# Side-chain swaps in a nanobody against an rRNA methylase domain protein

The surface covered by the binder comprised a helix, the loop that followed it and the adjoining strand. It belonged to a ribosomal RNA adenine methylase transferase N-terminal domain-containing protein from Candidatus Beckwithbacteria, and the binder was a 112-residue nanobody.

Target sequence: MRKSILYNQNFFKDQRLVELIVRRLNIGPNDFVYEIGPGRGMITRELAKTAGKVVAVEIDPRLCLHLQVEFTANPQVKIINADWLNYRVPESNYKVFANIPFNLTAKIVNRLVTDRKFMEAFLVV

Starting nanobody: EVQLVESGGGLVQAGGSLRLSCVASGITIENNALAWYRQPPGNERDWVATIVLGITKYADSVKGRFTVSRDNAKNTLYLQMNSLEPEDTATYYCWDNNQRIWGQGTLVTVSS

This is the structural model for those sequences.
Amino acid sequence: MRKSILYNQNFFKDQRLVELIVRRLNIGPNDFVYEIGPGRGMITRELAKTAGKVVAVEIDPRLCLHLQVEFTANPQVKIINADWLNYRVPESNYKVFANIPFNLTAKIVNRLVTDRKFMEAFLVV
Amino acid sequence: EVQLVESGGGLVQAGGSLRLSCVASGITIENNALAWYRQPPGNERDWVATIVLGITKYADSVKGRFTVSRDNAKNTLYLQMNSLEPEDTATYYCWDNNQRIWGQGTLVTVSS
């Protein structure tokens, strides 16, 4: 299985731009996506339209509650309040989308490489 | 075994009211993200209402007419449906987003 990690330094300020980027990243209805650091859910919203299943992992409990209120309307989306670096993913063959501070990028990449379960990763720095 | 069981559906005239119940067993629902969905005949399952802790949210088509609530002591989710219209005819399901389980559904038929 070929693994790849893609970096993107564009900041998402517009939902339309997020839609275009998700489309270019070849995420479709057969994909299972872990989202790391969903924040207020801008990317999560687009993943919910295109991916078959989304698990969004958010460390901030206040953001997690906000996301749960919104995404109960999308049963393909599950919101988890957890620290990704301590979260053991039970599934295999998933894609990763992460919007996280640059200083955590190396730790996240190291974890993904060590787990060897992901297919592709898309990191926004 | 974890189960959600809906009840309270039936036939009602337009303008009437119904209250649906969803009793959970095998889990405690107090802190879970819960929702009501409905599936009109021949259509996809549509979101109706959400409750997470004390926060509620509603689909535009039901705002002001439907109220979602929870009784933690009875481990039960409710949907109060007022001013029912024929377009509200559907099988109603409760959904626990944390457990990712559906109930079996309860049919609501609203006649003209």

All structures and outcomes were computed predictions, without experimental support. Numbering ran sequentially along each chain and followed no antibody scheme.

Initially, the binder's CDR2 lay against target helix residues L65, Q68, V69 and T72, while its framework and CDR3 covered target A73, P75 and K78. Each variant carried one swap and was compared with the template, the best design up to that point.

## 1. N97Q

Against the template, N97Q was predicted to be equivalent. In CDR3, asparagine had only brushed the target, whereas glutamine hydrogen-bonded to the backbone of target F71 and rested against T72 and K78. These added contacts brought no clear benefit, and the template stood.

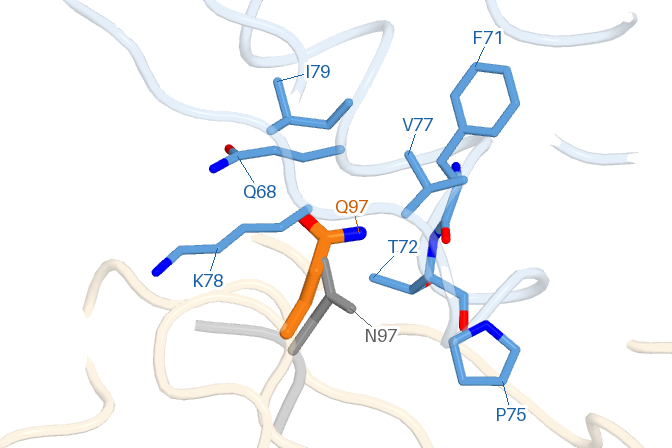
N97Q is shown with the old side chain gray, the new one orange and target residues, including F71, T72 and K78, blue. Only one of the repeated predictions is pictured each time, with dashes for its possible hydrogen bonds; a bond that most other predictions lack is treated as absent in the text.

## 2. A35S

For A35S, the predicted outcome was a large loss of affinity. The CDR1 alanine had sat against target T72, and the serine variant could not be placed reliably. A hydroxyl may have been costly to bury there.

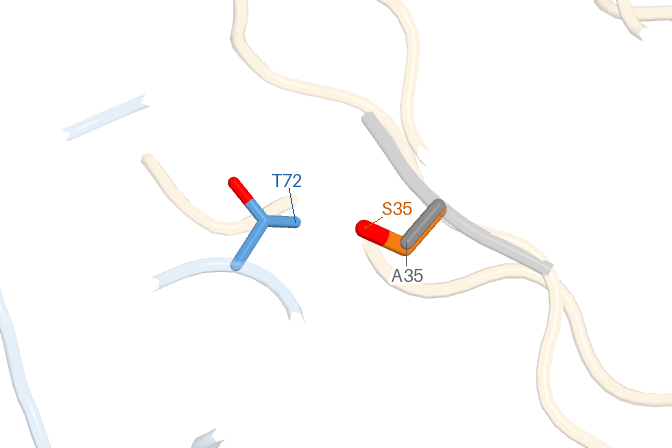
A35S is overlaid on the template's pose beside target T72.

## 3. N97Y

When N97Y was introduced, binding was predicted to weaken sharply. Asparagine had lightly touched the target's loop and strand, but tyrosine yielded no dependable complex, perhaps because its ring lacked room.

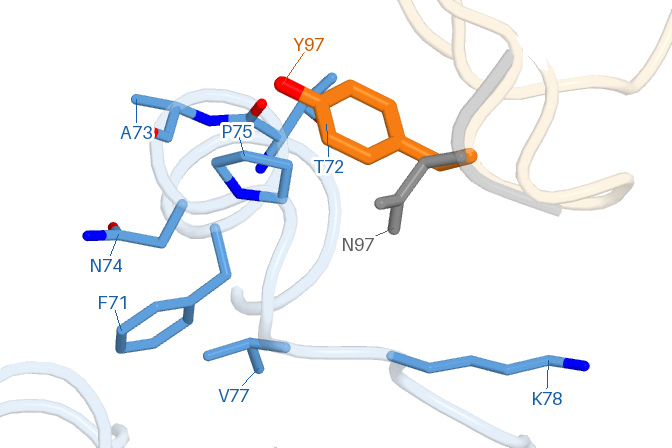
N97Y is overlaid on the template's pose near target T72, P75 and V77.

## 4. V52T

Under V52T, predicted affinity fell steeply. This CDR2 valine had nestled among target L65, Q68 and V69, and with threonine the binding mode became uncertain. Since the two side chains are similar in shape, polarity was the likely problem.

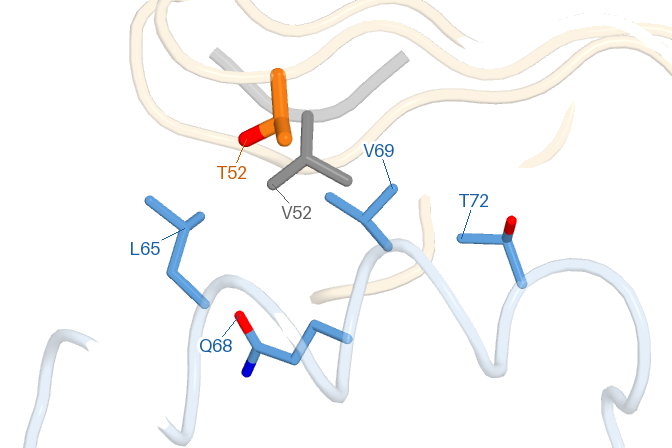
V52T is shown with target L65, Q68, V69 and T72.

## 5. L34I

Versus the template, L34I was modelled as much the weaker binder. The CDR1 leucine had only grazed target T72, yet the variant had no convincing placement. So marginal a contact did not explain the loss.

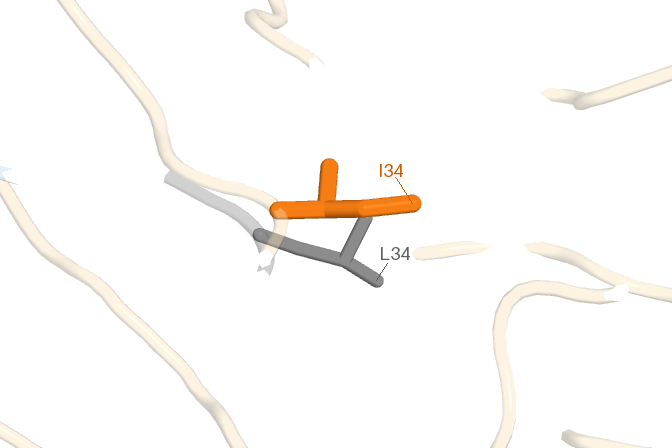
L34I is overlaid on the template's pose, with no target residue close enough to draw.

## 6. R100Y

With R100Y, the nanobody was expected to bind about as tightly. Tyrosine kept this CDR3 arginine's hydrogen bond to the target P75 backbone and its contact with K78, and added packing against target K53 and P75. Binder A33 also reached target Q68. A positive charge appeared dispensable here, but the swap was not retained.

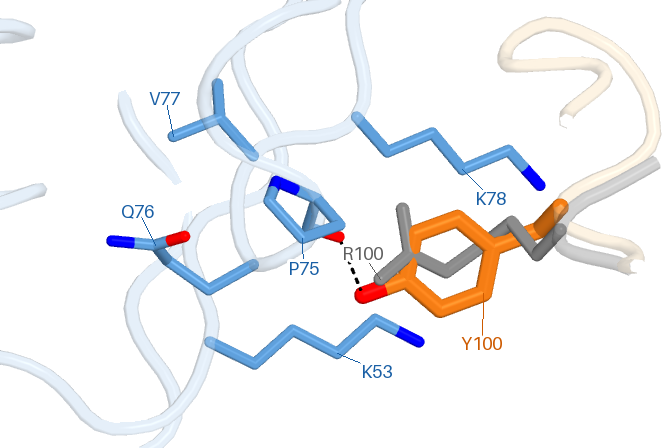
R100Y is shown with target K53, P75 and K78.

## 7. L53P

Relative to the template, L53P was computed to be far worse. The CDR2 leucine had skimmed target L65, and proline left no trustworthy complex, possibly because its ring distorted the loop's backbone.

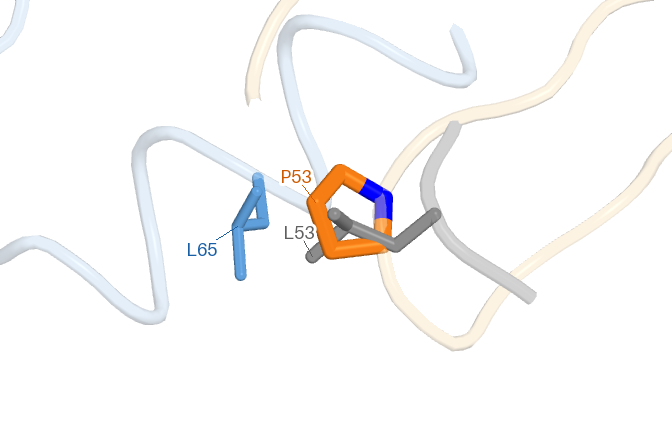
L53P is shown beside target L65.

## 8. R100N

The prediction for R100N was a major loss of affinity. Arginine had reached target K78 and the P75 backbone, whereas the asparagine variant found no reliable position. Its side chain may have been too short.

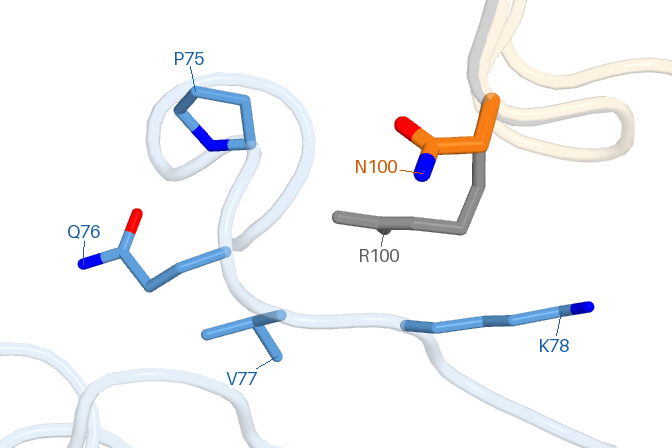
R100N is overlaid on the template's pose near target P75 and K78.

## 9. L53Q

Once L53Q was introduced, binding was predicted to improve. Glutamine lay against target L65, which leucine had scarcely reached, and binder R100 gained contact with target Q76. The longer side chain plausibly packed through its methylenes while leaving its amide solvated. This variant became the template.

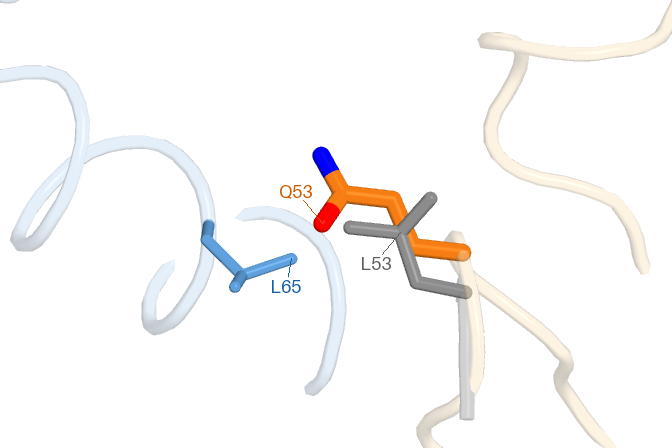
L53Q is shown beside target L65.

## 10. V52D

Under V52D, modelled affinity dropped sharply. Valine's fit against target L65, Q68 and V69 gave way to an uncertain complex. As with threonine, a polar group probably suited this largely hydrophobic patch poorly, and a carboxylate is especially costly to desolvate.

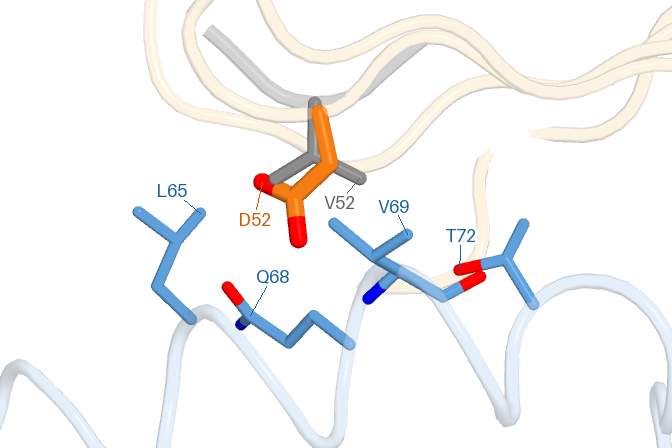
V52D is overlaid on the template's pose near target L65, Q68 and V69.

## 11. K57V

Compared with the template, K57V was predicted to be a much weaker binder. The CDR2 lysine had leaned on target V69, which valine hardly reached. Binder V52 also lost V69, and binder Y37 lost its packing and backbone hydrogen bond with target A73. New contacts from binder W47 and T50 to target T72, and from binder R100 to the target V54 backbone, suggested a shifted, poorer fit.

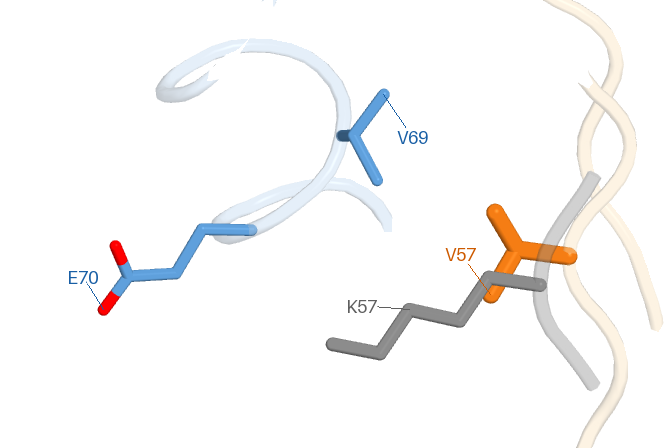
K57V is shown with target V69 and E70.

## 12. N98P

With N98P, the nanobody was expected to bind far less tightly. The backbone of this CDR3 residue had hydrogen-bonded to target K78, and the variant could not be positioned with confidence. Proline, rigid and lacking an amide hydrogen, may have disrupted that arrangement.

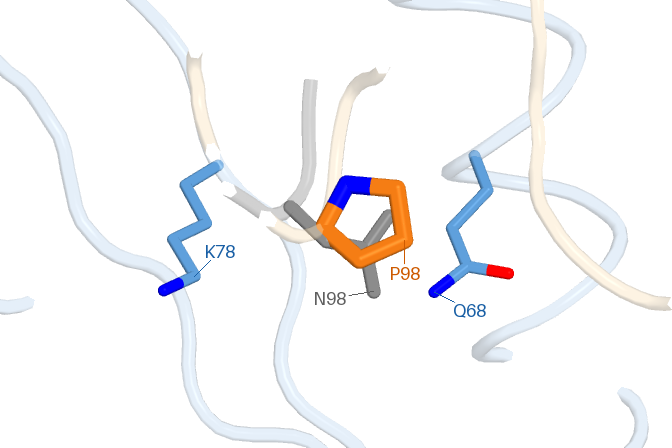
N98P is shown with target Q68 and K78.

## 13. V52A

Against the template, V52A was computed to be worse. Alanine kept only faint contact with target L65 and V69, suggesting that it underfilled valine's site. Binder T50 gained a hydrogen bond to target T72, but binder N97 and N98 lost theirs to target V77 and K78.

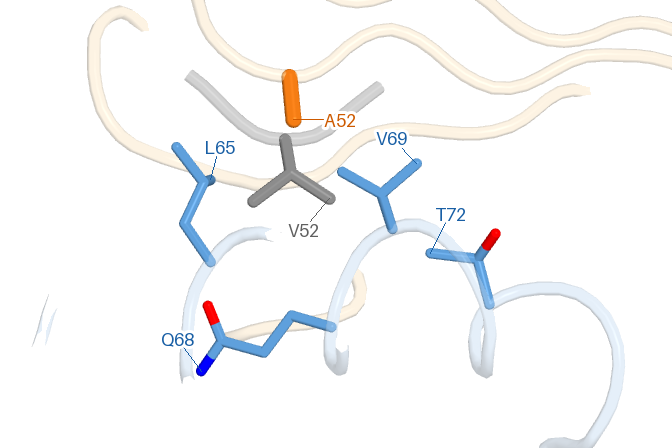
V52A is shown with target L65, Q68 and V69.

## 14. I55P

For I55P, a large loss of affinity was predicted. The CDR2 isoleucine had covered target L65 and V69, and no credible complex emerged with proline. Lost hydrophobic bulk, a strained loop or both could have been responsible.

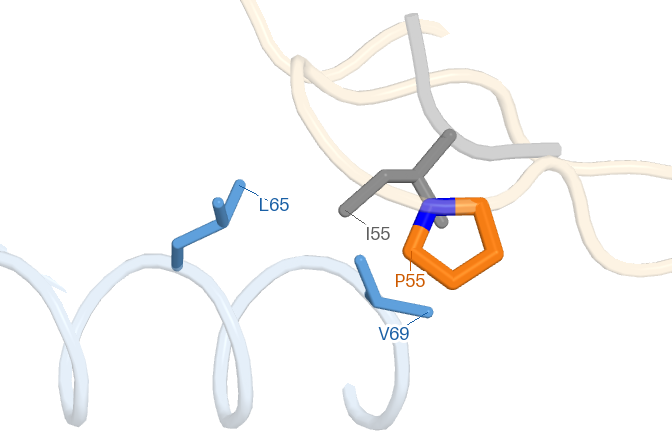
I55P is overlaid on the template's pose beside target L65 and V69.

## 15. N97E

When N97E was introduced, binding was expected to weaken greatly. In this template, asparagine met target T72 and hydrogen-bonded to the V77 backbone. Glutamate gave no reliable placement, perhaps because a carboxylate cannot donate a hydrogen bond to backbone carbonyls as an amide can.

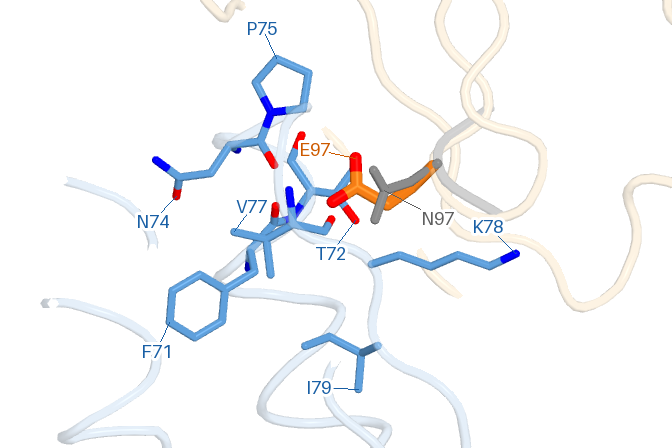
N97E is overlaid on the template's pose near target T72, V77 and K78.

## 16. R100Q

Under R100Q, predicted affinity went up. Arginine had contacted target K53, Q76, K78 and the P75 backbone, but its positive charge lay close to that of K53. Glutamine instead hydrogen-bonded to that lysine and kept the K78 contact, while binder A33 met target Q68. Exchanging repulsion for a hydrogen bond probably helped, and this variant became the template.

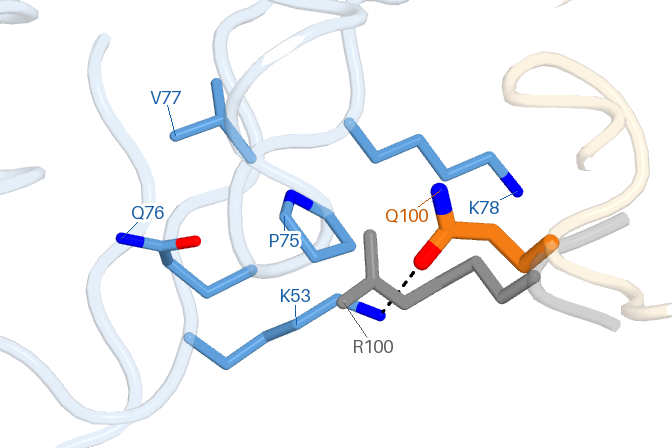
R100Q is shown with target K53, P75, Q76 and K78.

## 17. L34V

Versus the template, L34V was predicted to be about as good a binder. Valine, like leucine, only grazed target T72, although binder A33 lost its contact there. The contacts did not reveal why valine was tolerated when isoleucine, in an earlier template, was not. Leucine was kept.

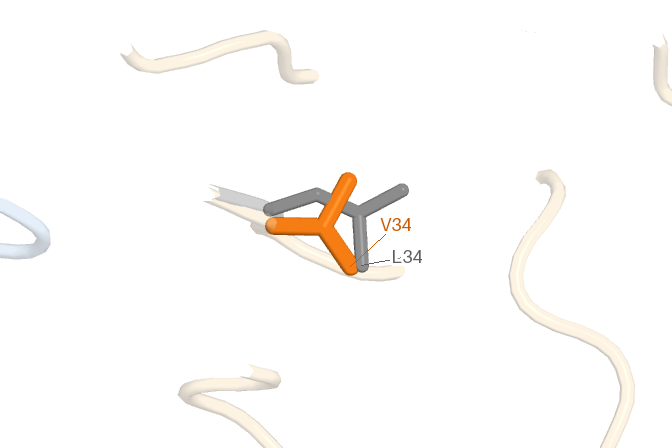
L34V is shown with no target residue close enough to draw.

## 18. T50F

With T50F, the nanobody was expected to bind much less tightly. The CDR2 threonine had rested on target T72, and phenylalanine extended this to Q68 and V69. Binder W47 and K57 also gained contacts, but binder A33 lost target T72, and binder Y37 lost its packing and hydrogen bond with target A73. The ring may have wedged the surfaces apart.

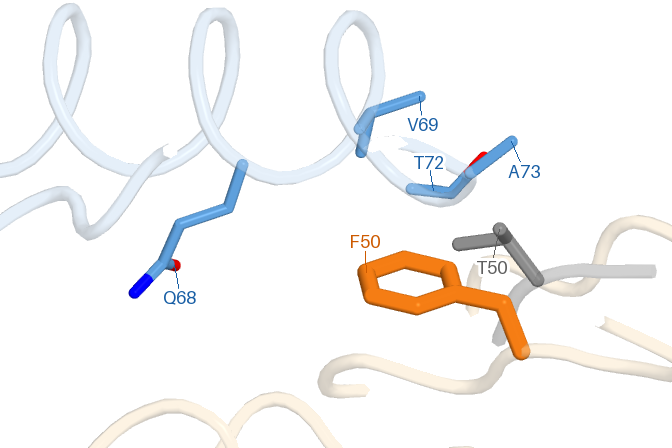
T50F is shown with target Q68, V69, T72 and A73.

## 19. N97R

Relative to the template, N97R was predicted to be far worse. Asparagine had engaged target T72 and the V77 backbone, while arginine left the complex ill-defined. Its bulk or its charge probably did not fit, and the swap was discarded.

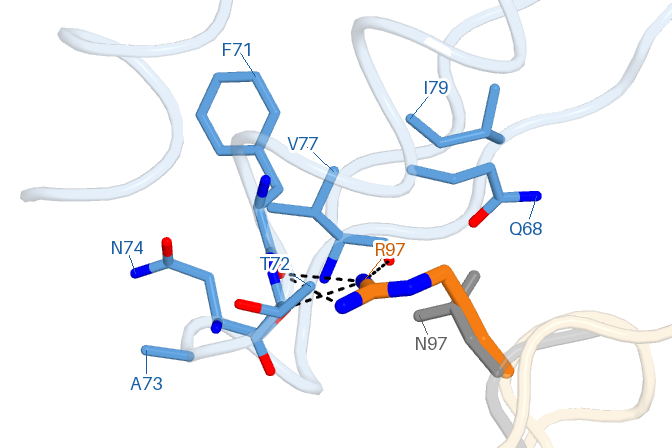
N97R is shown with target F71, T72 and V77.

## The final design and what the target favored

The best design carried L53Q and R100Q. It was predicted to bind far better than the starting nanobody, with moderate confidence in its modelled interface.

Final sequence: EVQLVESGGGLVQAGGSLRLSCVASGITIENNALAWYRQPPGNERDWVATIVQGITKYADSVKGRFTVSRDNAKNTLYLQMNSLEPEDTATYYCWDNNQQIWGQGTLVTVSS

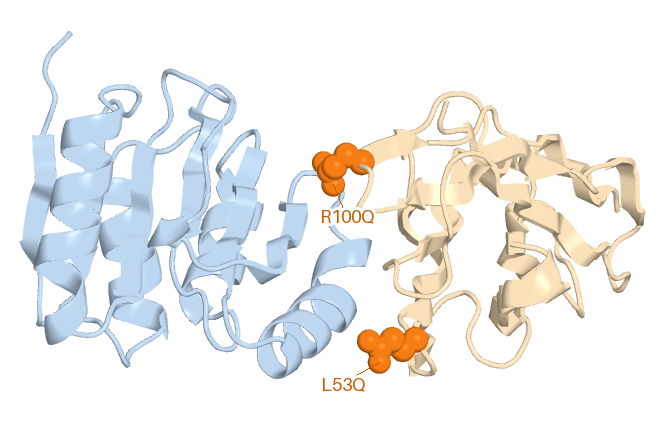
The final complex is shown with the target pale blue, the binder pale orange and the L53Q and R100Q side chains as orange spheres.

Over target L65 and V69, the predictions favored hydrophobic binder residues V52 and I55, flanked by Q53. Target T72 was met by the small binder residues A33 and T50. Binder aromatics Y37, W47, W95 and W102 covered target A73 and P75. They were never swapped, but Y37 lost its hold on A73 in both K57V and T50F, each predicted to be much weaker.

Along the target's strands, the predictions favored neutral amides: asparagine or glutamine at binder position 97, and at 100 a glutamine, long enough to reach target K53.

They disfavored polar or smaller residues at binder position 52, charged or aromatic ones at 97, asparagine at 100, phenylalanine at 50, and proline at 53, 55 or 98. Binder K57 was better left in place, and even the conservative swaps A35S and L34I carried large predicted costs.